The target is a bacterial BrnT family toxin.

Target sequence: MYNEHLNGLQFAWDESKECANRLKHGVSFSEAAAAFNDPHARRFFDSYHSEDEDRFILLGMSSRPRLLVVCHCYREEGRIIRIISARKADAEETQAYHLQRHDA

Starting binder sequence: MKRIIVFAQRTGNEIEVILPVGNGRIAMVTLDAETGEVLEIQASRRRPLSEEEKERVADFARRNFFGLIPKNPPRLRQYVVEEDQ

This is the structural model for those sequences.
């Protein structure tokens, strides 16, 4: 299990899953963690998993930049953000990111 | 006195608060940053929040974060907060 602190947040992930994700999608989990710093990120509850944990989707801009879809959950009573997978957003997801619910 | 760890972010006119609600469940509350109105509560469909739990998380979010989250930098941050009813 790998741990990383970034911008006051604590992230964790399985190293073998991170490696597989990089090979498959070209996205490191360090880049995915950086997307949590996007002030315009969108967050969604992921209700489709059958496991006994709540999972979330972050739709957020990485530091490269590029828009990512990051599947994650919260561990240790919310202390740790566990990254499960990350990939580039598709066209429909990119359109959803640019639709603002509320203006600043 | 019990303390919990909460994530929160202010982006523009929204405040998002992510908090544990018991039995391994996580809720996400979205507030209007100017009025404190609850815009949305997201939680597991498989283990939904009761109406009492929804009210409790809404009150918690307003009480602890409405008017208190700095705008700069507008990023997700972790807070240690006292859990009151």
């Amino acid at each position: 299990m790998y741990n990383e602190h970034l911008n006051g947040l604590q992230f964790a992930w399985d190293e073998s899953k991170e490696c597989a994700n990089r090979l498959k999608h070209g996205v490191s989990f360090s880049e995915a963690a950086a997307a949590f710093n996007d002030p315009h990120a969108r967050r969604f509850f992921d209700s489709y998993h059958s496991e006994d944990e709540d999972r979330f989707i972050l739709l957020g801009m990485s530091s490269r930049p590029r828009l990512l879809v990051v599947c994650h959950c919260y561990r240790e009573e919310g202390r740790i953000i566990r990254i499960i997978s990350a990939r580039k957003a598709d066209a429909e997801e990119t359109q959803a990111y640019h639709l603002q619910r509320h203006d600043a | 006195m019990k303390r919990i760890i909460v994530f929160a972010q202010r982006t523009g006119n929204e405040i998002e608060v992510i908090l544990p609600v018991g039995n391994g469940r996580i809720a996400m509350v979205t507030l209007d940053a100017e009025t404190g109105e609850v815009l949305e509560i997201q939680a597991s469909r498989r283990r939904p929040l009761s109406e009492e739990e929804k009210e409790r998380v809404a009150d918690f979010a307003r009480r602890n974060f409405f008017g208190l989250i700095p705008k700069n930098p507008p990023r997700l941050r972790q807070y240690v907060v006292e859990e009151d009813q």

The structures and binding effects described here are computed predictions, so experiments might show something different.

## Step 1: p.Glu14Asn

Binder Glu14, on the second strand, hydrogen-bonds to target His102 and rests against it. For predicted binding, is p.Glu14Asn an upgrade or a downgrade?

Result: Neither; a sideways move. Asn14 finds no lasting partner, and binder Thr11 loses its hydrogen bond to the backbone of target Pro39, so these contacts appear dispensable. The starting design remains the parent sequence, the best so far and the basis for the next change.

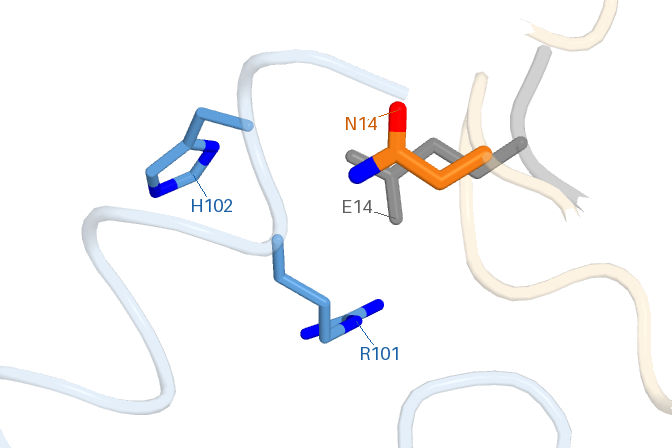
The p.Glu14Asn change near target Arg101 and His102, with the old side chain in gray, the new one in orange and target residues in blue. The close-ups each come from a single predicted structure, whose polar contacts are dashed; some don't hold up in repeat predictions, and the text doesn't count them.

## Step 2: p.Ile5Gln

Binder Ile5, on the first strand, lies against target Arg79. Is p.Ile5Gln a neutral change as far as modelled binding goes?

Result: Yes, neutral, and it is not kept. Gln5 still meets Arg79, suggesting that an uncharged polar side chain can serve here. Binder Ile26 gains contact with target Tyr74, and binder Ser44 a hydrogen bond to target Asp54, without evident benefit.

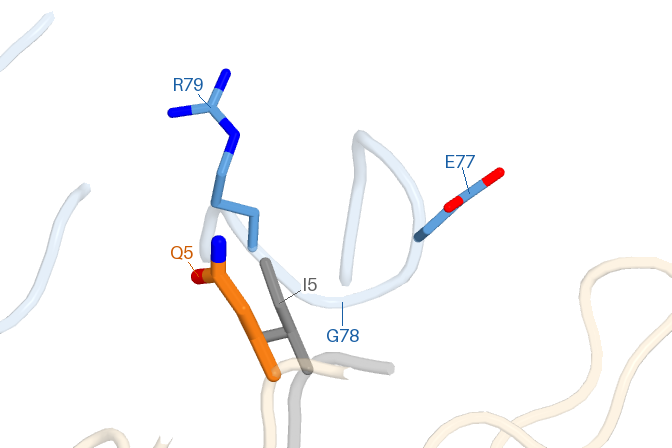
The p.Ile5Gln change beside target Glu77, Gly78 and Arg79.

## Step 3: p.Pro74Asp

Pro74 sits in a binder loop, pressed against target Pro39. What does p.Pro74Asp do to the interaction?

Result: It is predicted to tighten it, and Asp74 enters the parent sequence. The aspartate only grazes Pro39, while binder Pro73 now meets target His40 and binder Thr11 loses its bond to the Pro39 backbone. Removing a rigid proline may let the loop settle differently, but the contacts do not clearly explain the gain.

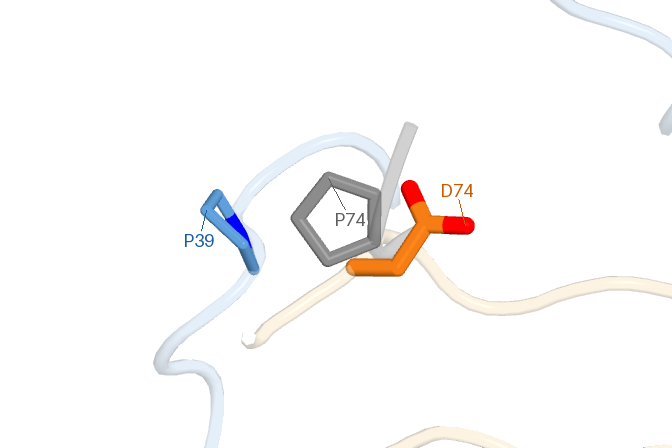
The p.Pro74Asp change next to target Pro39.

## Step 4: p.Gln9Tyr

From the first strand, binder Gln9 hydrogen-bonds to target Arg43 and to the backbone of target Asp38 and Pro39. Will p.Gln9Tyr let the binder engage the target more strongly?

Result: No, far less strongly in the prediction, so Gln9 stays. The variant cannot be placed reliably on the target. A bulky ring probably cannot reproduce the bonds of glutamine's slim, flexible amide.

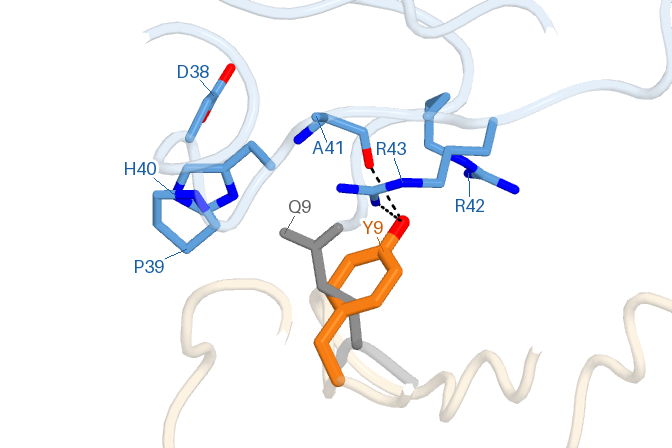
The p.Gln9Tyr change with target residues Asp38 through Arg43.

## Step 5: p.Leu39Met

Binder Leu39, on the fourth strand, leans on target His102. Is p.Leu39Met likely to make the binder stickier toward the target?

Result: No, predicted binding is about unchanged, and Leu39 is retained. Met39 has no persistent target contact. Binder Met28 also leaves target Phe44, and binder Glu40 loses its salt bridge to target Arg101, which suggests that none of these interactions is essential.

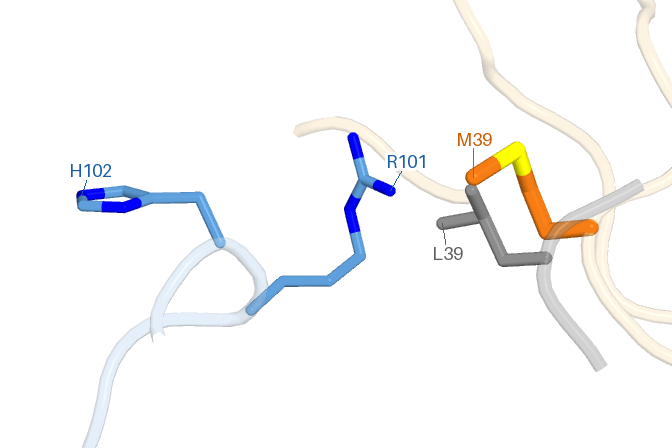
The p.Leu39Met change near target Arg101 and His102.

## Step 6: p.Thr11Glu

In the parent sequence, Thr11 on the first strand only brushes target Pro39 and Ala41. Does p.Thr11Glu rate as positive, negative or null for predicted affinity?

Result: Negative, most likely, and it is dropped. Glu11 lies against target His40 and hydrogen-bonds to it, and binder Arg45 bonds to target Ser47, while binder Met28 loses target Phe44. The new bonds may not repay the cost of drawing a larger, charged group partly out of water.

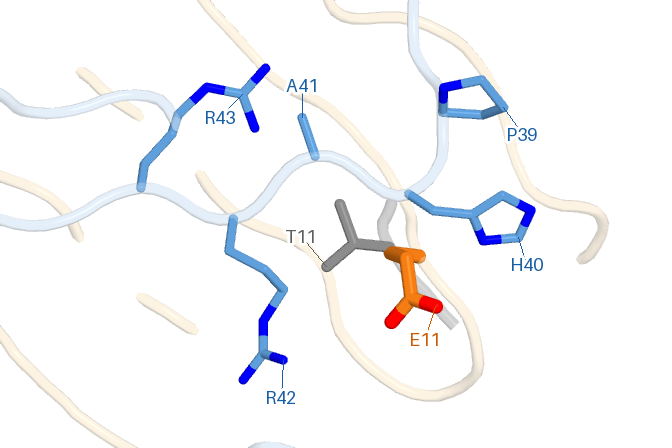
The p.Thr11Glu change with target residues Pro39 through Arg43.

## Step 7: p.Phe7Ile

Binder Phe7, on the first strand, nestles among target Leu9, Tyr74, Gly78 and Ile81. For binding, is the p.Phe7Ile variant an upgrade or a downgrade?

Result: A predicted downgrade, so the parent sequence stands. Ile7 keeps the other partners but misses Gly78, and probably fills this largely nonpolar patch less well than a ring. Elsewhere, binder Ser44 and Arg46 gain polar links to target Asp54, but binder Ile26, Pro73 and Arg75 lose their links to target Asp54, His40 and Asn7, respectively.

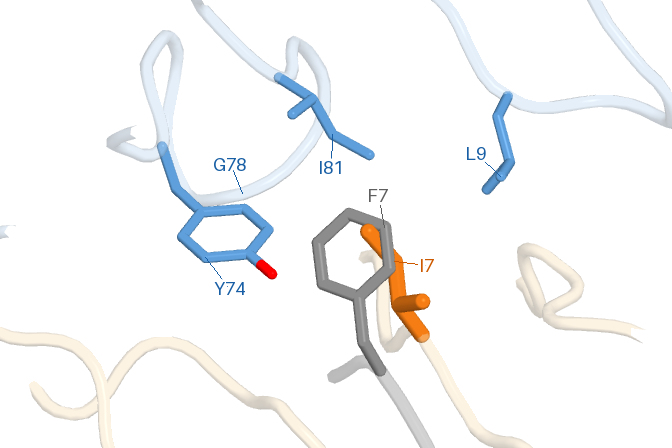
The p.Phe7Ile change among target Leu9, Tyr74, Gly78 and Ile81.

## Step 8: p.Arg77Leu

Binder Arg77, on the fifth strand, makes only glancing contact with target Leu9. Is p.Arg77Leu a neutral change for binding?

Result: No, it is predicted to be detrimental, and Arg77 stays. No dependable bound arrangement emerges for the variant. So faint an original contact does not explain the loss, though the arginine may help maintain the binder's own shape.

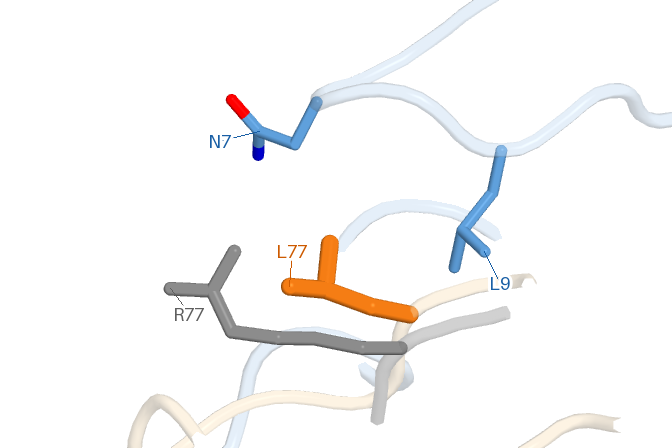
The p.Arg77Leu change near target Asn7 and Leu9.

## Step 9: p.Glu16Trp

On the second strand, binder Glu16 forms salt bridges with target Arg43 and Arg101. What does p.Glu16Trp do to the interaction?

Result: Nothing notable; the modelled interaction holds, and the change is not adopted. Trp16 lies along target Arg42 and Arg43, and binder Thr11 regains its bond to the target Pro39 backbone. Binder Leu39 parts from target His102, and binder Glu40 from target Arg101. Packing a broad ring against arginines may roughly offset the lost charge pairs.

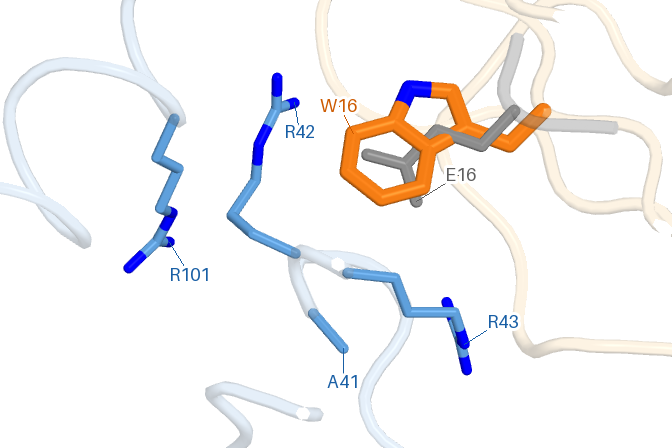
The p.Glu16Trp change with target Ala41, Arg42, Arg43 and Arg101.

## Step 10: p.Arg47Asn

Arg47, in a binder loop, makes a salt bridge with target Asp54. Will p.Arg47Asn let the binder engage the target more strongly?

Result: No, it is expected to engage about as strongly, and the parent sequence is unaltered. Asn47 has no stable partner, but binder Ser44 picks up a hydrogen bond to Asp54. That bond may compensate, or the salt bridge may contribute little to begin with.

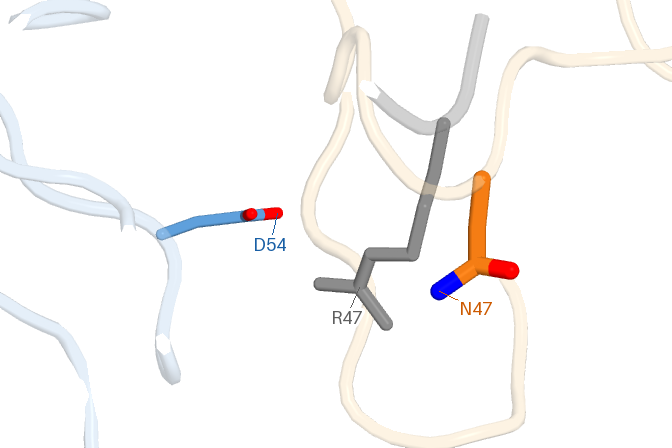
The p.Arg47Asn change beside target Asp54.

## Step 11: p.Phe7Tyr

The ring of binder Phe7 contacts target Leu9, Tyr74, Gly78 and Ile81. Is p.Phe7Tyr likely to make the binder stickier?

Result: Yes, much stickier by prediction, and Tyr7 joins the parent sequence. It keeps all that packing and adds a hydrogen bond to the backbone of Gly78. The likely reason is that the ring still fills the patch while holding its new hydroxyl within reach of a polar partner.

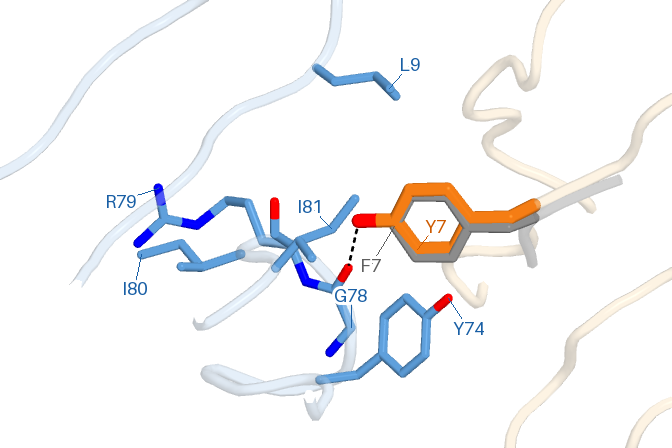
The p.Phe7Tyr change with target Leu9, Tyr74 and Gly78 through Ile81.

## Step 12: p.Ile5Asp

Binder Ile5 now rests on target Gly78 as well as Arg79. Is p.Ile5Asp positive, negative or null for computed affinity?

Result: Negative, most likely, so Ile5 remains. Asp5 touches only Arg79 and forms no salt bridge with it, though binder Arg46 gains one with target Asp54. Since glutamine is tolerated here, the trouble is probably aspartate's short reach, its charge or its poor fit to strands, more than polarity itself.

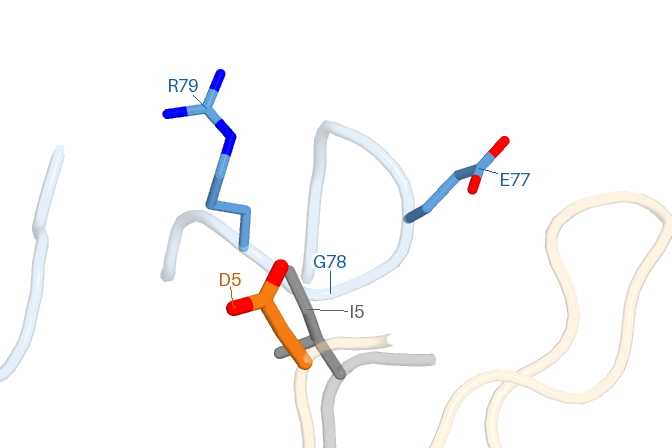
The p.Ile5Asp change beside target Glu77, Gly78 and Arg79.

## Step 13: p.Leu76Ala

From a binder loop, Leu76 fits against target Leu9 and Arg43. Is p.Leu76Ala an upgrade or a downgrade for binding?

Result: A large predicted downgrade, and it is discarded. The variant's position on the target becomes uncertain. Leucine probably acts as a nonpolar anchor, covering a surface that alanine's methyl group cannot reach.

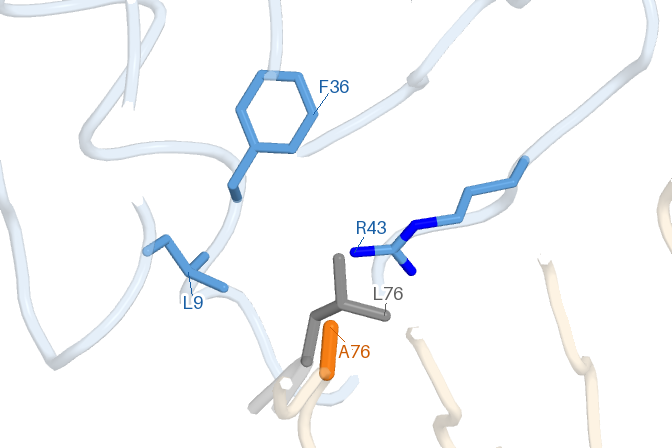
The p.Leu76Ala change with target Leu9, Phe36 and Arg43.

## Step 14: p.Gln9Phe

In the current parent sequence, Gln9 hydrogen-bonds to target Arg43 and the backbone of target Asp38. Is p.Gln9Phe neutral as far as binding goes?

Result: No, it is computed to be highly detrimental and is not kept. Phe9 lies against Arg43, but its side chain cannot make glutamine's hydrogen bonds, which probably accounts for the drop. Binder Pro73 also loses target His40. New polar links from binder Thr11, Glu14 and Arg46 to target Pro39, Arg101 and Glu51, respectively, do not make up the difference.

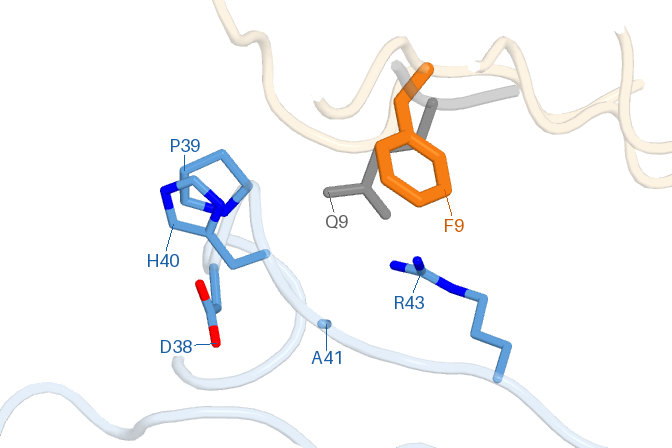
The p.Gln9Phe change with target Asp38 through Ala41 and Arg43.

## Step 15: p.Tyr7Leu

Binder Tyr7 sits among target Leu9, Tyr74, Gly78 and Ile81, hydrogen-bonded to the Gly78 backbone. What does p.Tyr7Leu do to the interaction?

Result: It loosens the predicted interaction, so Tyr7 stays. Leu7 reaches only Tyr74 and Ile81. Binder Gln78 loses its bond to the backbone of target Arg79, while binder Glu14 gains contact with target Arg101. Together with the isoleucine result, this points to a preference for an aromatic ring.

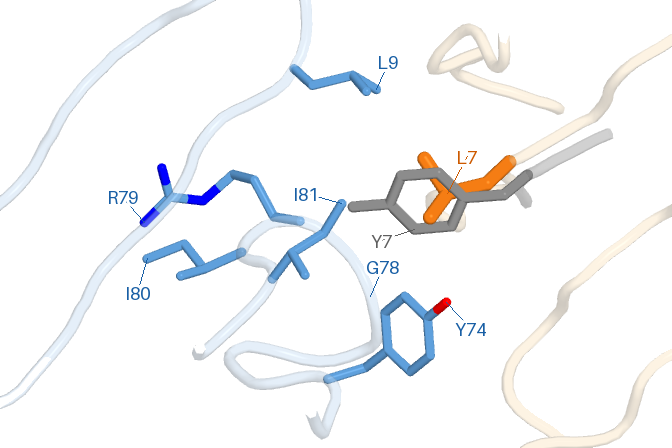
The p.Tyr7Leu change with target Leu9, Tyr74 and Gly78 through Ile81.

## Step 16: p.Asn13Leu

Asn13 lies in a binder loop and has no consistent contact with the target. Will p.Asn13Leu let the binder engage more strongly?

Result: No, about as strongly in the model, and Asn13 is retained. Leu13 finds no partner either, so the added nonpolar surface presumably goes unused.

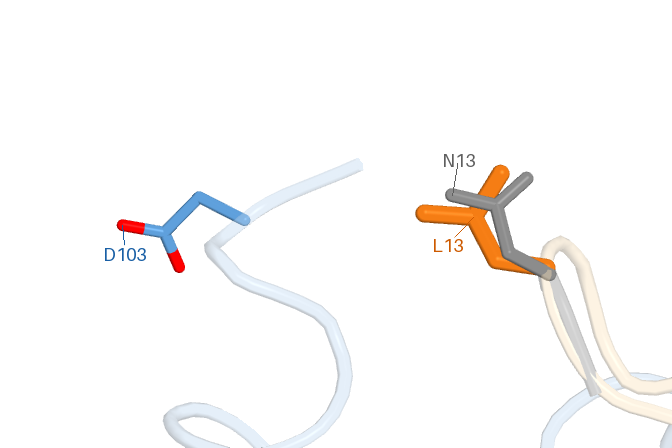
The p.Asn13Leu change shown with target Asp103.

## Step 17: p.Ile26His

Binder Ile26, on the third strand, touches target Phe56 and Tyr74, and its backbone hydrogen-bonds to target Asp54. Is p.Ile26His likely to make the binder stickier?

Result: Yes, it is predicted to be stickier, and His26 is carried forward. It keeps the backbone bond and Phe56, trading Tyr74 for target Phe45. Binder Gly24 gains a backbone-to-backbone bond with Asp54, and binder Thr11 bonds to the target Pro39 backbone and touches target Arg101. The flat histidine ring may suit the phenylalanines and help seat the neighboring loop.

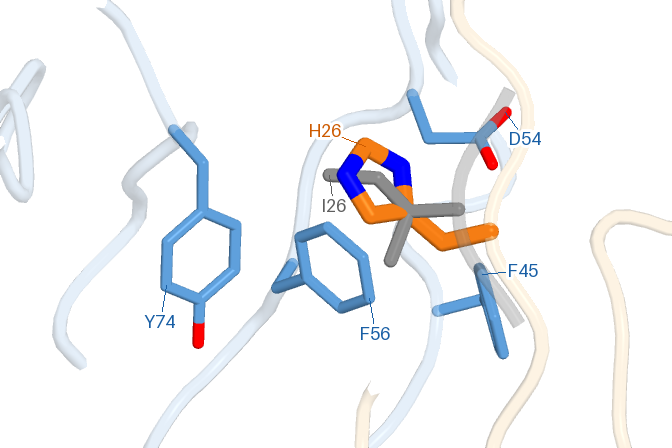
The p.Ile26His change among target Phe45, Asp54, Phe56 and Tyr74.

## Step 18: p.Gln9Tyr

With Tyr7 and His26 now in the binder, its Gln9 bonds to target Arg43 and the backbone of target Asp38 and Pro39. In this setting, is p.Gln9Tyr positive, negative or null for predicted affinity?

Result: Negative, most likely, and Gln9 stays. Tyr9 rests on Arg43 and hydrogen-bonds to it but misses the target backbone, suggesting that those backbone bonds are what sets glutamine apart. Binder His26 gains a hydrogen bond to target Asp54, while binder Glu14 loses its bond to the target His102 backbone, binder Glu16 its salt bridge to Arg43, and binder Met28 its contact with target Phe44.

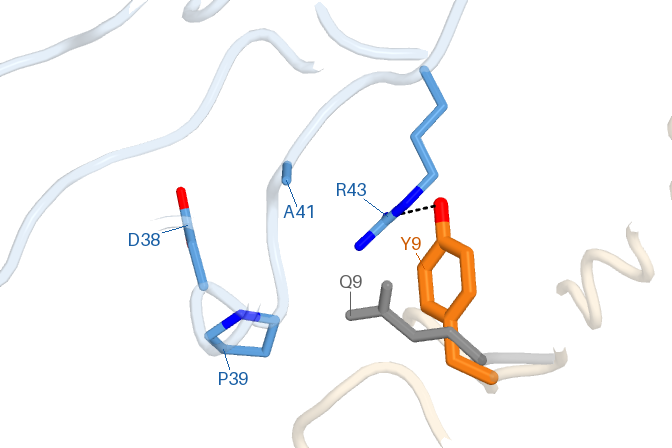
The p.Gln9Tyr change with target Asp38, Pro39, Ala41 and Arg43.

## Which design comes out best?

The best design combines p.Pro74Asp, p.Phe7Tyr and p.Ile26His. It is predicted to bind far better than the starting design, and its interface is modelled with confidence.

Final binder sequence: MKRIIVYAQRTGNEIEVILPVGNGRHAMVTLDAETGEVLEIQASRRRPLSEEEKERVADFARRNFFGLIPKNPDRLRQYVVEEDQ

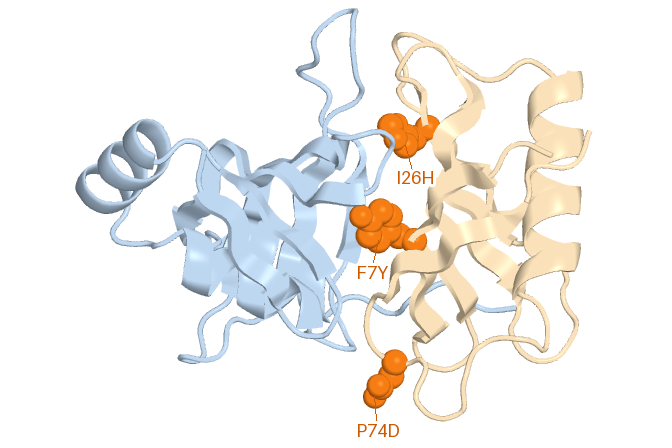
The whole final complex, with the target in pale blue, the binder in pale orange and the changed side chains Tyr7, His26 and Asp74 as orange spheres.

## What does this target want from a binder?

The predictions favor an interface built on binder positions 7, 9 and 76. Position 7 does best with tyrosine, an aromatic ring for target Leu9, Tyr74 and Ile81 that also bonds to the target Gly78 backbone. Position 9 favors glutamine, whose amide reaches target Arg43 and the target backbone at Asp38 and Pro39. Position 76 favors a sizeable nonpolar side chain, here leucine, against target Arg43.

They also favor histidine over isoleucine at binder position 26, beside target Phe45 and Phe56, and aspartate over proline at 74, for less clear reasons. Binder position 5 accepts isoleucine or glutamine. The changes tried at 13, 14, 16, 39 and 47 make little predicted difference, even when they remove salt bridges.

In the binder, the predictions argue against aliphatic replacements at 7, aromatic rings at 9, alanine at 76, aspartate at 5, glutamate at 11 and leucine at 77. They appear to reward close packing and well-placed hydrogen bonds to the target's backbone more than extra contacts for their own sake.